Student: How does an antibody grip a site where greasy side chains sit among charged ones? It has to cover the former while leaving the latter with water or a polar partner. The target here is a TerB family tellurite resistance protein from Cyanobacteriota, and the binder is an antibody Fv.

Target sequence: MTTQVLSSPPALDEMFAHVWTAGHLTRDERKTLMSVVLSSTLSAEEKEVLDRIFHAVRRGWLKILD

Starting binder: VH: QVQLQESGPGLVKPSETLSLTCTVSGGFDVERPQLLGWIRQPPGKGLEWIGSIGPSGLAIYNPSLKSRVTISVDTSKNQFSLKMNSMTAADTAVYYCARGSYGRNKSGKTRFYFLVDYWGQGTLVTVSS VL: QSALTQPPSVSGAPGQRVAISCTGSSANIGRGRPIHWYQQLPRTAPKLLIYGSNNRPSGVPDRFSGSQSGTSASLVITGLQPEDEADYFCQSNGSSGVRTVFGTGTKVTVL

A model of the two together, with the target as the first chain:
Amino acid sequence: MTTQVLSSPPALDEMFAHVWTAGHLTRDERKTLMSVVLSSTLSAEEKEVLDRIFHAVRRGWLKILD
Amino acid sequence: QVQLQESGPGLVKPSETLSLTCTVSGGFDVERPQLLGWIRQPPGKGLEWIGSIGPSGLAIYNPSLKSRVTISVDTSKNQFSLKMNSMTAADTAVYYCARGSYGRNKSGKTRFYFLVDYWGQGTLVTVSS
Amino acid sequence: QSALTQPPSVSGAPGQRVAISCTGSSANIGRGRPIHWYQQLPRTAPKLLIYGSNNRPSGVPDRFSGSQSGTSASLVITGLQPEDEADYFCQSNGSSGVRTVFGTGTKVTVL
Repeated sequence: MTTQVLSSPPALDEMFAHVWTAGHLTRDERKTLMSVVLSSTLSAEEKEVLDRIFHAVRRGWLKILD
Repeated sequence: QVQLQESGPGLVKPSETLSLTCTVSGGFDVERPQLLGWIRQPPGKGLEWIGSIGPSGLAIYNPSLKSRVTISVDTSKNQFSLKMNSMTAADTAVYYCARGSYGRNKSGKTRFYFLVDYWGQGTLVTVSS
Repeated sequence: QSALTQPPSVSGAPGQRVAISCTGSSANIGRGRPIHWYQQLPRTAPKLLIYGSNNRPSGVPDRFSGSQSGTSASLVITGLQPEDEADYFCQSNGSSGVRTVFGTGTKVTVL
């Protein structure tokens, strides 16, 4: 397999860590995460973490801050 | 500095729910990256991560256990807890509460994902009829 | 989720060098995720020994060192001492960075 796949954007794992420990997203982080959802290169685990984050936002457990 | 102490019953009957609490002396530092977690070790065997939770209450679980595990946090009491439903003899283990932290390199970028830097003493939970 | 693979045991005489391997999938290690190591002395809780592949916390002797390349990592103990007899576990954080995956564990025996 010679196709180069960006296994995660440069900031994705840092962003996950920040969201998980801080308990909020910035608008820029939300925009980045939404653009990453459109990528077919995400691992199953990364998809699960994203699903958990977006679910938490919908439920109001995770706030969007400017 | 930081000390973690597990509390809860040491004996649980099959099919019942395990409930453990961890008290974090020195409290939670909401301004620093941290995860609070539960890890277990069956006698004579290896370590198994159960799940972790941030101070905001956002949790992530081991996929093999998530259907019967709930972790919660009470920052006002400096405590977090584990509930595990439908206990069986295979769940007999020492249960550790733990604090994970997040390392940074010299440039300030986060390069060391969550590592466990503080462990509780562990509490043996036996599942027996 | 796959556990990280470690040899079940290694042994050495005092003063010798032992190495413990830790092998994972490309999802766990090959994506540049760092490996951490823990020492568990008999009947005690584990403690952090090496973090971020090769960093020693304060109080860990320099005879412990770590390295990582590709999907493999290694913990090396030089100048083996009787008190090093313990179980050793590696750890990664999955492809997302927020999960925790332990290795199968290695018992070090000092002869």

Tutor: Every structure and outcome we discuss is a computed prediction, with no measurement behind it. HC and LC mark the binder's heavy and light chains, each numbered sequentially, and residues without those labels belong to the target. At the start, the binder covers Phe16, Trp20 and Val49, with polar contacts to Asp13, Glu45, Glu48 and Arg52, among others.

Student: HC Tyr113 lies against Asp13 and hydrogen-bonds to it. How does isoleucine in its place change binding?

Tutor: It leaves predicted binding about as it is, so the starting design remains the current lead. The pose shifts, and isoleucine touches Asp13, Glu14 and Ala17. Wider packing may offset the lost hydrogen bond.

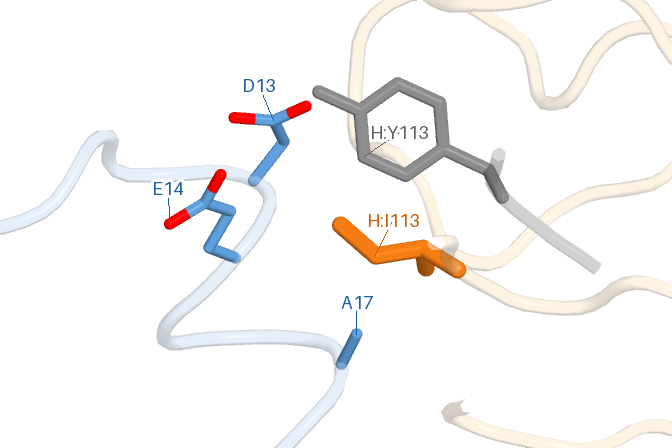
Isoleucine in place of HC Tyr113 near Asp13, Glu14 and Ala17, with the old side chain gray, the new one orange and target residues blue. Dashes in these pictures mark polar contacts in a single prediction; a bond that most other predictions lack is treated as absent in the text.

Student: LC Ser95 hydrogen-bonds to Ser43 and Glu45. What happens to affinity with asparagine in its place?

Tutor: Predicted affinity holds steady, and the replacement is not kept. Asparagine loses the side-chain bonds but rests against Glu45 and retains a backbone bond to it, suggesting that the hydroxyl is dispensable.

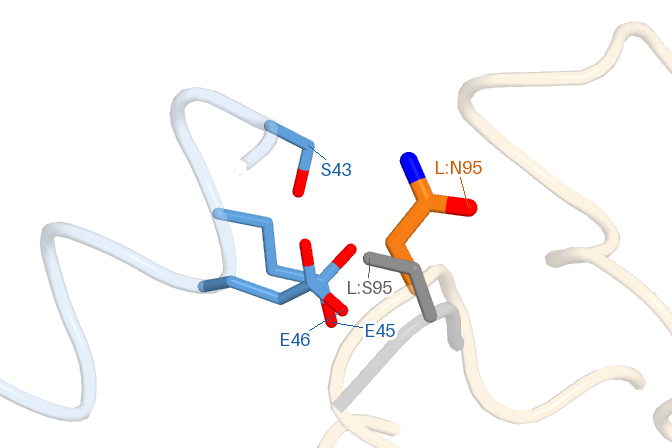
Asparagine in place of LC Ser95, with Ser43, Glu45 and Glu46.

Student: The backbone of HC Ala59 hydrogen-bonds to Arg52. Is threonine in its place favourable?

Tutor: Yes, it is predicted to be favourable, and this becomes the current lead. Threonine keeps the backbone bond and adds a side-chain bond to Arg52, which probably explains the gain. Elsewhere, HC Leu58 reaches Leu62 and HC Tyr113 reaches Glu14, while LC Arg31 loses its salt bridge to Glu46.

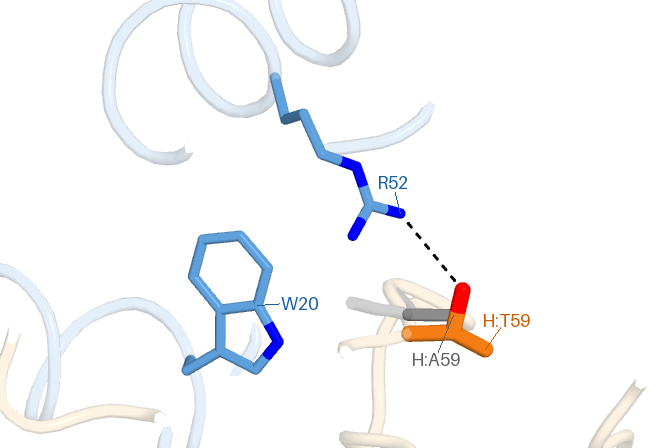
Threonine in place of HC Ala59, with Trp20 and Arg52.

Student: HC Thr110 now has no lasting target contact. How does serine in its place change binding?

Tutor: It erodes predicted binding. Serine only grazes Glu14, and the recently gained contacts with Leu62 and Glu14 disappear. Threonine's methyl group may help shape the loop.

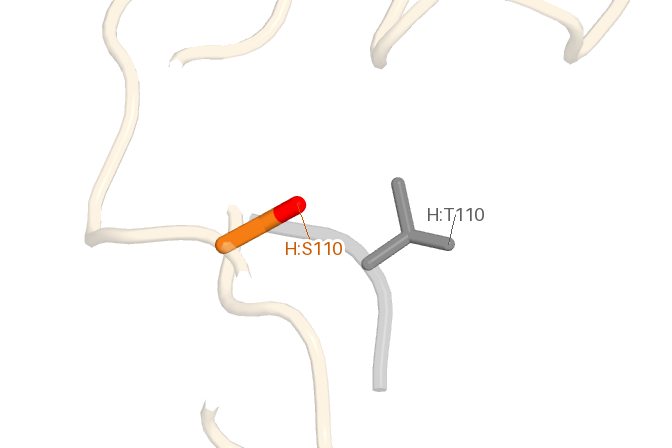
Serine in place of HC Thr110, with the old binder laid onto the new pose and no target residue near enough to draw.

Student: LC Gly94 just brushes Glu45. What happens with arginine in its place?

Tutor: Predicted affinity falls. No reliable pose emerges, so contacts cannot explain why. Despite the nearby acid, the loop may need glycine's small size or flexibility.

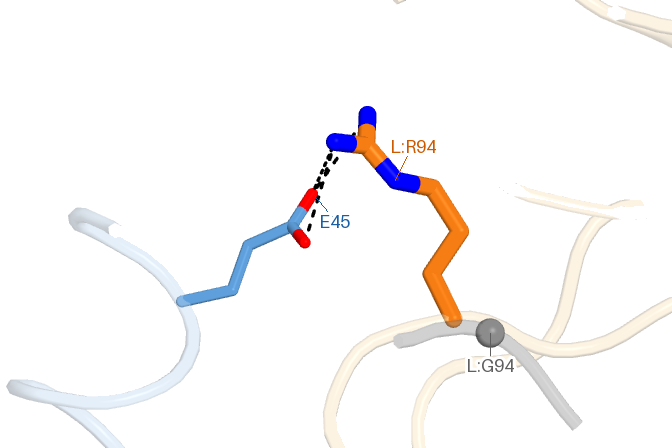
Arginine in place of LC Gly94, with Glu45.

Student: Is it favourable to combine arginine in place of HC Gly57, which lacks a stable contact, with lysine in place of LC Ser95, which bonds to Ser43 and Glu45?

Tutor: Yes, the prediction is favourable, and both enter the current lead. Lysine lies against Glu46, arginine finds no steady partner, and HC Phe114 leaves Thr21. Extra positive charge may suit this acidic site, but neither replacement can be credited alone.

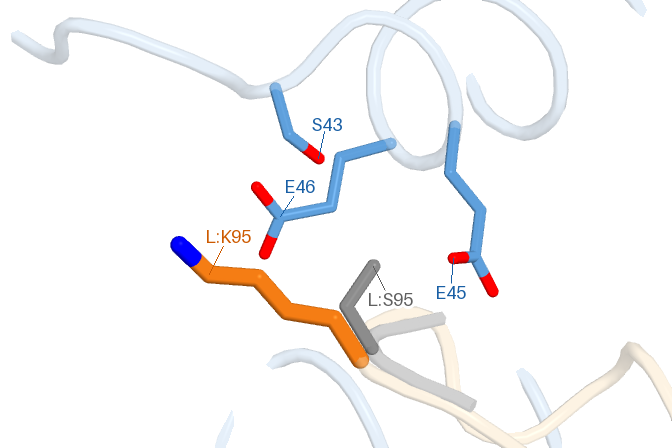
Lysine in place of LC Ser95, with Ser43, Glu45 and Glu46.

Student: LC Arg99 rests against Glu45. How does histidine in its place change binding?

Tutor: It boosts predicted binding and is carried forward. Histidine also rests against Glu45, while LC Ser96 loses a hydrogen bond to that residue. These contacts do not explain the gain.

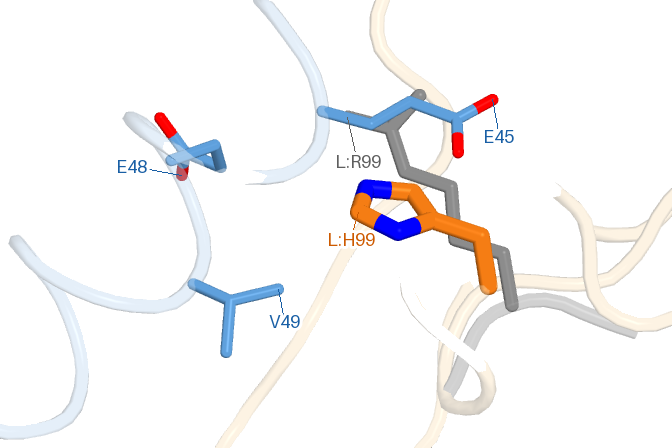
Histidine in place of LC Arg99, with Glu45, Glu48 and Val49.

Student: HC Ser56 hydrogen-bonds to the backbones of Gly23 and Trp61, and LC Gly94 grazes Glu45. What happens with arginine in place of that serine and aspartate in place of that glycine?

Tutor: Predicted affinity falls sharply. Arginine touches Gly23, Trp61, Leu62 and Lys63 without making serine's bonds. Aspartate puts a negative charge beside Glu45, and LC Lys95 loses its hold on Glu45 and Glu46. Lost bonds and repulsion could both contribute.

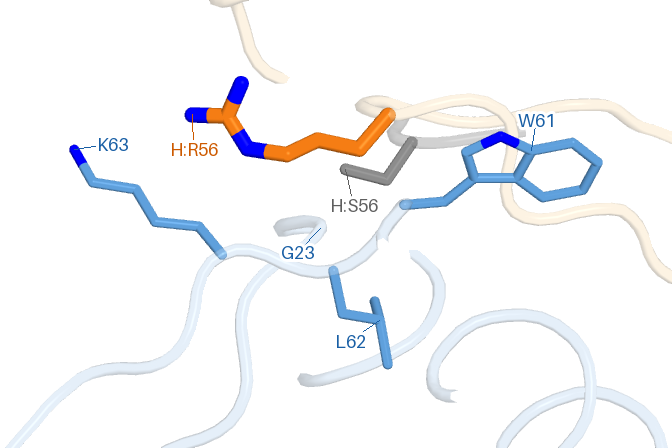
Arginine in place of HC Ser56, with Gly23, Trp61, Leu62 and Lys63.

Student: LC Ser96 touches Glu45 and makes a backbone hydrogen bond to it. How does leucine in its place change binding?

Tutor: It erodes modelled binding. Leucine keeps those contacts and adds Leu12, Glu46 and Val49, but HC Ser56 loses its bonds to Gly23 and Trp61, and HC Pro55 leaves Gly23. Fitting more bulk here may disturb the heavy chain's seating.

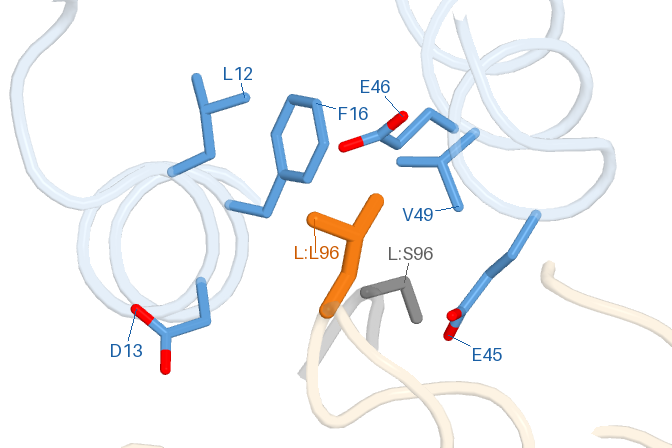
Leucine in place of LC Ser96, with Leu12, Phe16, Glu45, Glu46 and Val49.

Student: HC Pro33 sits against Thr21. Is arginine in its place favourable?

Tutor: It is predicted to be about neutral, so the current lead stands. Arginine still touches Thr21, while HC Arg111 loses contact with Glu14. The added charge seems to find no partner.

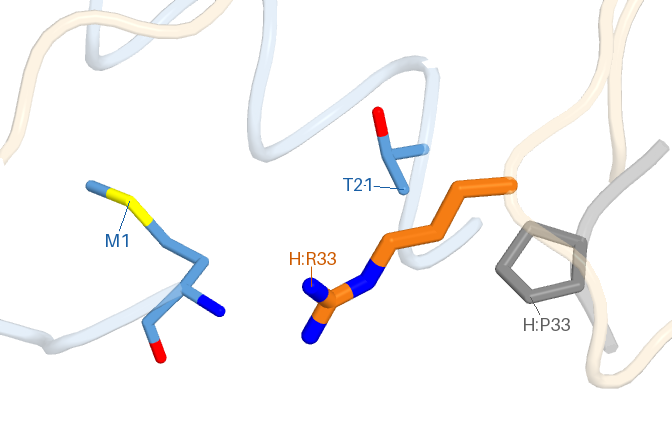
Arginine in place of HC Pro33, with Met1 and Thr21.

Student: HC Leu35 touches Trp20 and Thr21, and HC Arg57 now leans on Trp61. What happens with glycine in place of that leucine and tryptophan in place of that arginine?

Tutor: Computed affinity drops steeply. Neither new residue holds a target contact, HC Pro55 leaves Gly23, and HC Leu58 leaves Val19. Stripping nonpolar cover from Trp20 is a plausible cost, although the two effects cannot be separated.

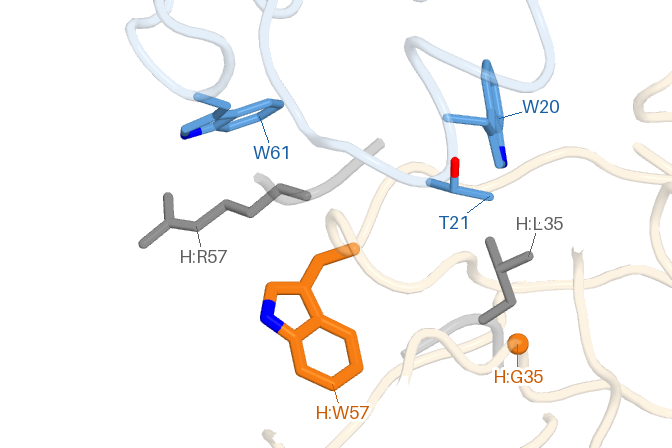
Glycine in place of HC Leu35 and tryptophan in place of HC Arg57, with Trp20, Thr21 and Trp61.

Student: Is asparagine in place of LC Ser96, the serine against Glu45, favourable?

Tutor: No, it is predicted to be strongly unfavourable. There is no trustworthy pose to inspect, but a larger polar amide may fit poorly beside Phe16 and Val49.

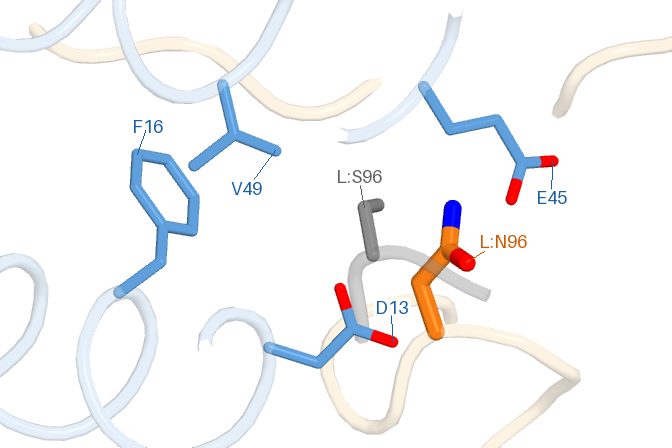
Asparagine in place of LC Ser96, with Asp13, Phe16, Glu45 and Val49.

Student: HC Pro55 rests on Gly23, while HC Lys109 has no regular contact. How does binding change with isoleucine in place of the proline and serine in place of the lysine?

Tutor: Predicted binding erodes badly. Neither new residue engages the target steadily, and HC Ser56 loses its bonds to Gly23 and Trp61. Proline's rigid ring may position that neighbour, though losing the lysine could matter too.

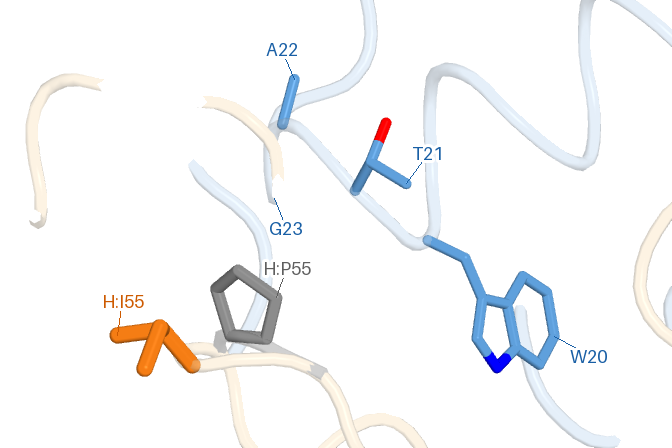
Isoleucine in place of HC Pro55, with Trp20, Thr21, Ala22 and Gly23.

Student: What happens with leucine in place of HC Pro55, which touches Gly23, plus arginine in place of LC Ser96, which touches Glu45?

Tutor: Expected affinity falls a long way, and the pose is too uncertain to read. Both replacements add bulk at the interface, so either might disrupt the fit.

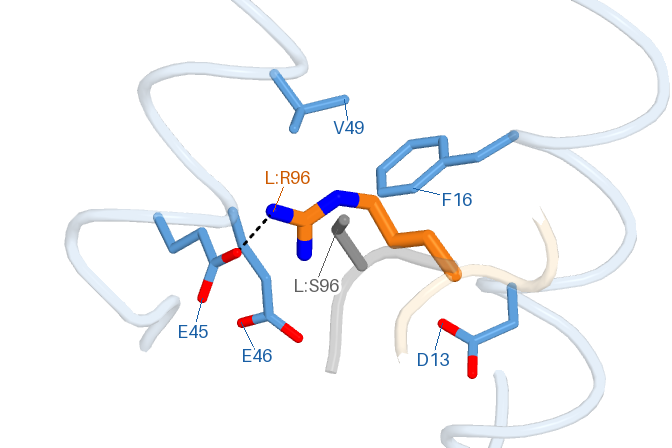
Arginine in place of LC Ser96, with Asp13, Phe16, Glu45, Glu46 and Val49.

Student: Is threonine in place of HC Pro55, at that Gly23 contact, favourable on its own?

Tutor: No, the prediction is unfavourable. Threonine bonds to the backbone of Thr21, but the pose shifts and HC Ser56 again loses its bonds. That supports the idea that proline organises this loop.

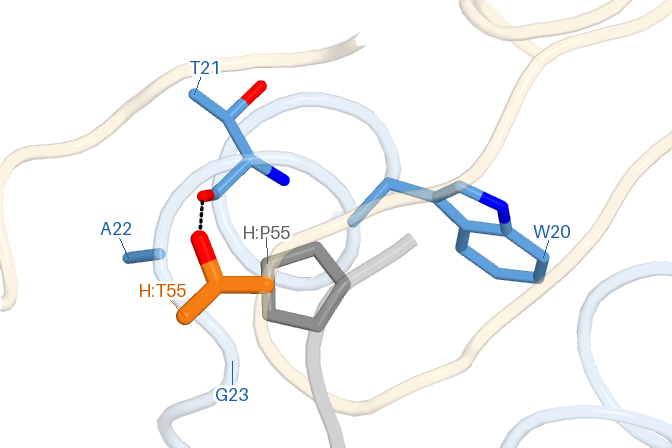
Threonine in place of HC Pro55, with Trp20, Thr21, Ala22 and Gly23.

Student: LC Ser96 still has its backbone bond to Glu45. How does threonine in its place change binding?

Tutor: It boosts predicted binding and joins the current lead. Threonine nestles against Phe16, Glu45, Glu46 and Val49, although the backbone bonds to Glu45 from this position and LC Lys95 are gone, and HC Ile60 leaves Trp20. One extra methyl group probably reaches the nonpolar patch without leucine's bulk.

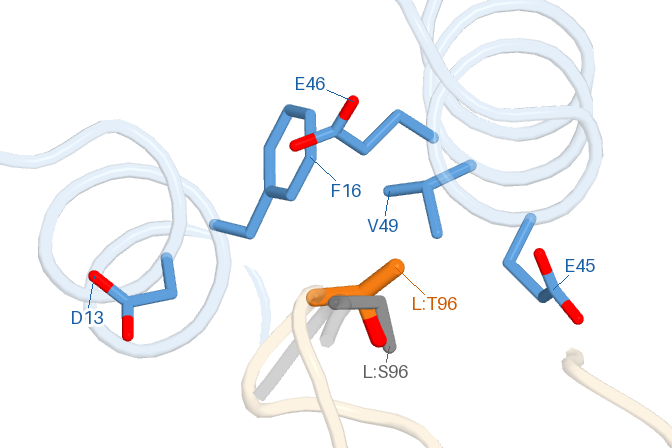
Threonine in place of LC Ser96, with Asp13, Phe16, Glu45, Glu46 and Val49.

Student: HC Pro33 touches Thr21 in this lead too. What happens with arginine in its place now?

Tutor: Predicted affinity falls. Arginine keeps the Thr21 contact, but HC Pro55 comes away from Trp20. A replacement that was neutral earlier may now disturb packing that this lead relies on.

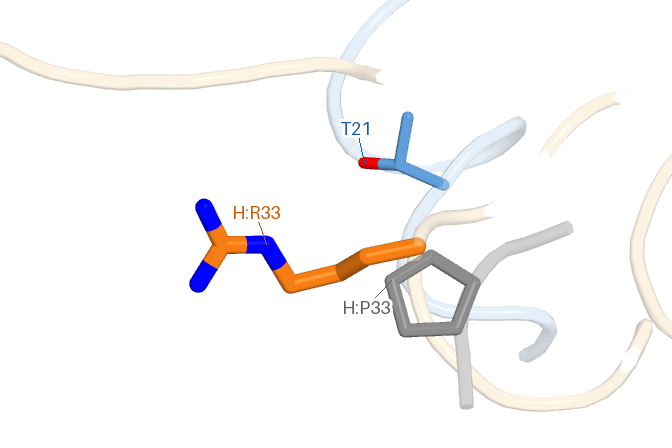
Arginine in place of HC Pro33, with Thr21.

Student: Is arginine in place of HC Pro33, beside Thr21, favourable together with threonine in place of HC Ile60, which touches Val49?

Tutor: No, this variant is predicted to be strongly unfavourable. Arginine touches Thr21 and Ala22, while threonine meets Trp20 instead of Val49. Arginine alone costs less, so losing isoleucine's nonpolar contact probably adds to the damage.

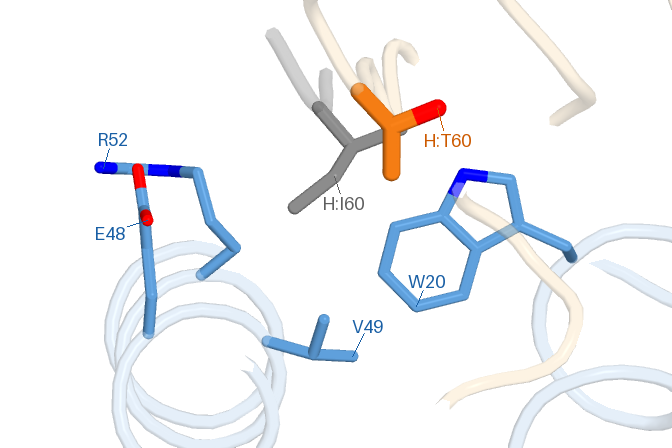
Threonine in place of HC Ile60, with Trp20, Glu48, Val49 and Arg52.

Student: Which design is best overall?

Tutor: The one carrying HC Arg57, HC Thr59, LC Lys95, LC Thr96 and LC His99. It is predicted to be far better than the start, with moderate confidence in its interface.

Final binder: VH: QVQLQESGPGLVKPSETLSLTCTVSGGFDVERPQLLGWIRQPPGKGLEWIGSIGPSRLTIYNPSLKSRVTISVDTSKNQFSLKMNSMTAADTAVYYCARGSYGRNKSGKTRFYFLVDYWGQGTLVTVSS VL: QSALTQPPSVSGAPGQRVAISCTGSSANIGRGRPIHWYQQLPRTAPKLLIYGSNNRPSGVPDRFSGSQSGTSASLVITGLQPEDEADYFCQSNGKTGVHTVFGTGTKVTVL

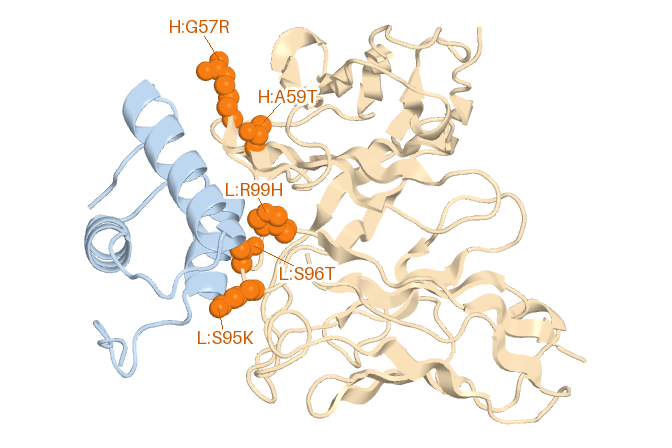
The whole final complex, with the target pale blue, the binder pale orange and side chains that differ from the start as orange spheres.

Student: So what does this target want from a binder?

Tutor: The predictions favour nonpolar cover for Phe16, Trp20 and Val49, supplied by HC Leu58, HC Ile60, HC Phe114 and LC Val98, with compact threonine at LC position 96. They favour rigid HC Pro55 beside small HC Ser56, which bonds to the target backbone, and a hydroxyl at HC position 59 for Arg52. Among the acids, the best model pairs LC Arg33 and HC Tyr113 with Asp13, HC Lys66 with Glu48, LC Lys95 with Glu46, and LC His99 with Glu45.

They discourage side chains larger than threonine at LC position 96, charged replacements for LC Gly94, and replacing HC Pro55. Trimming HC Thr110 also fares poorly, as do the paired variants that trim HC Leu35 or HC Ile60. Above all, they favour local gains that leave the HC Ser56 hydrogen bonds intact.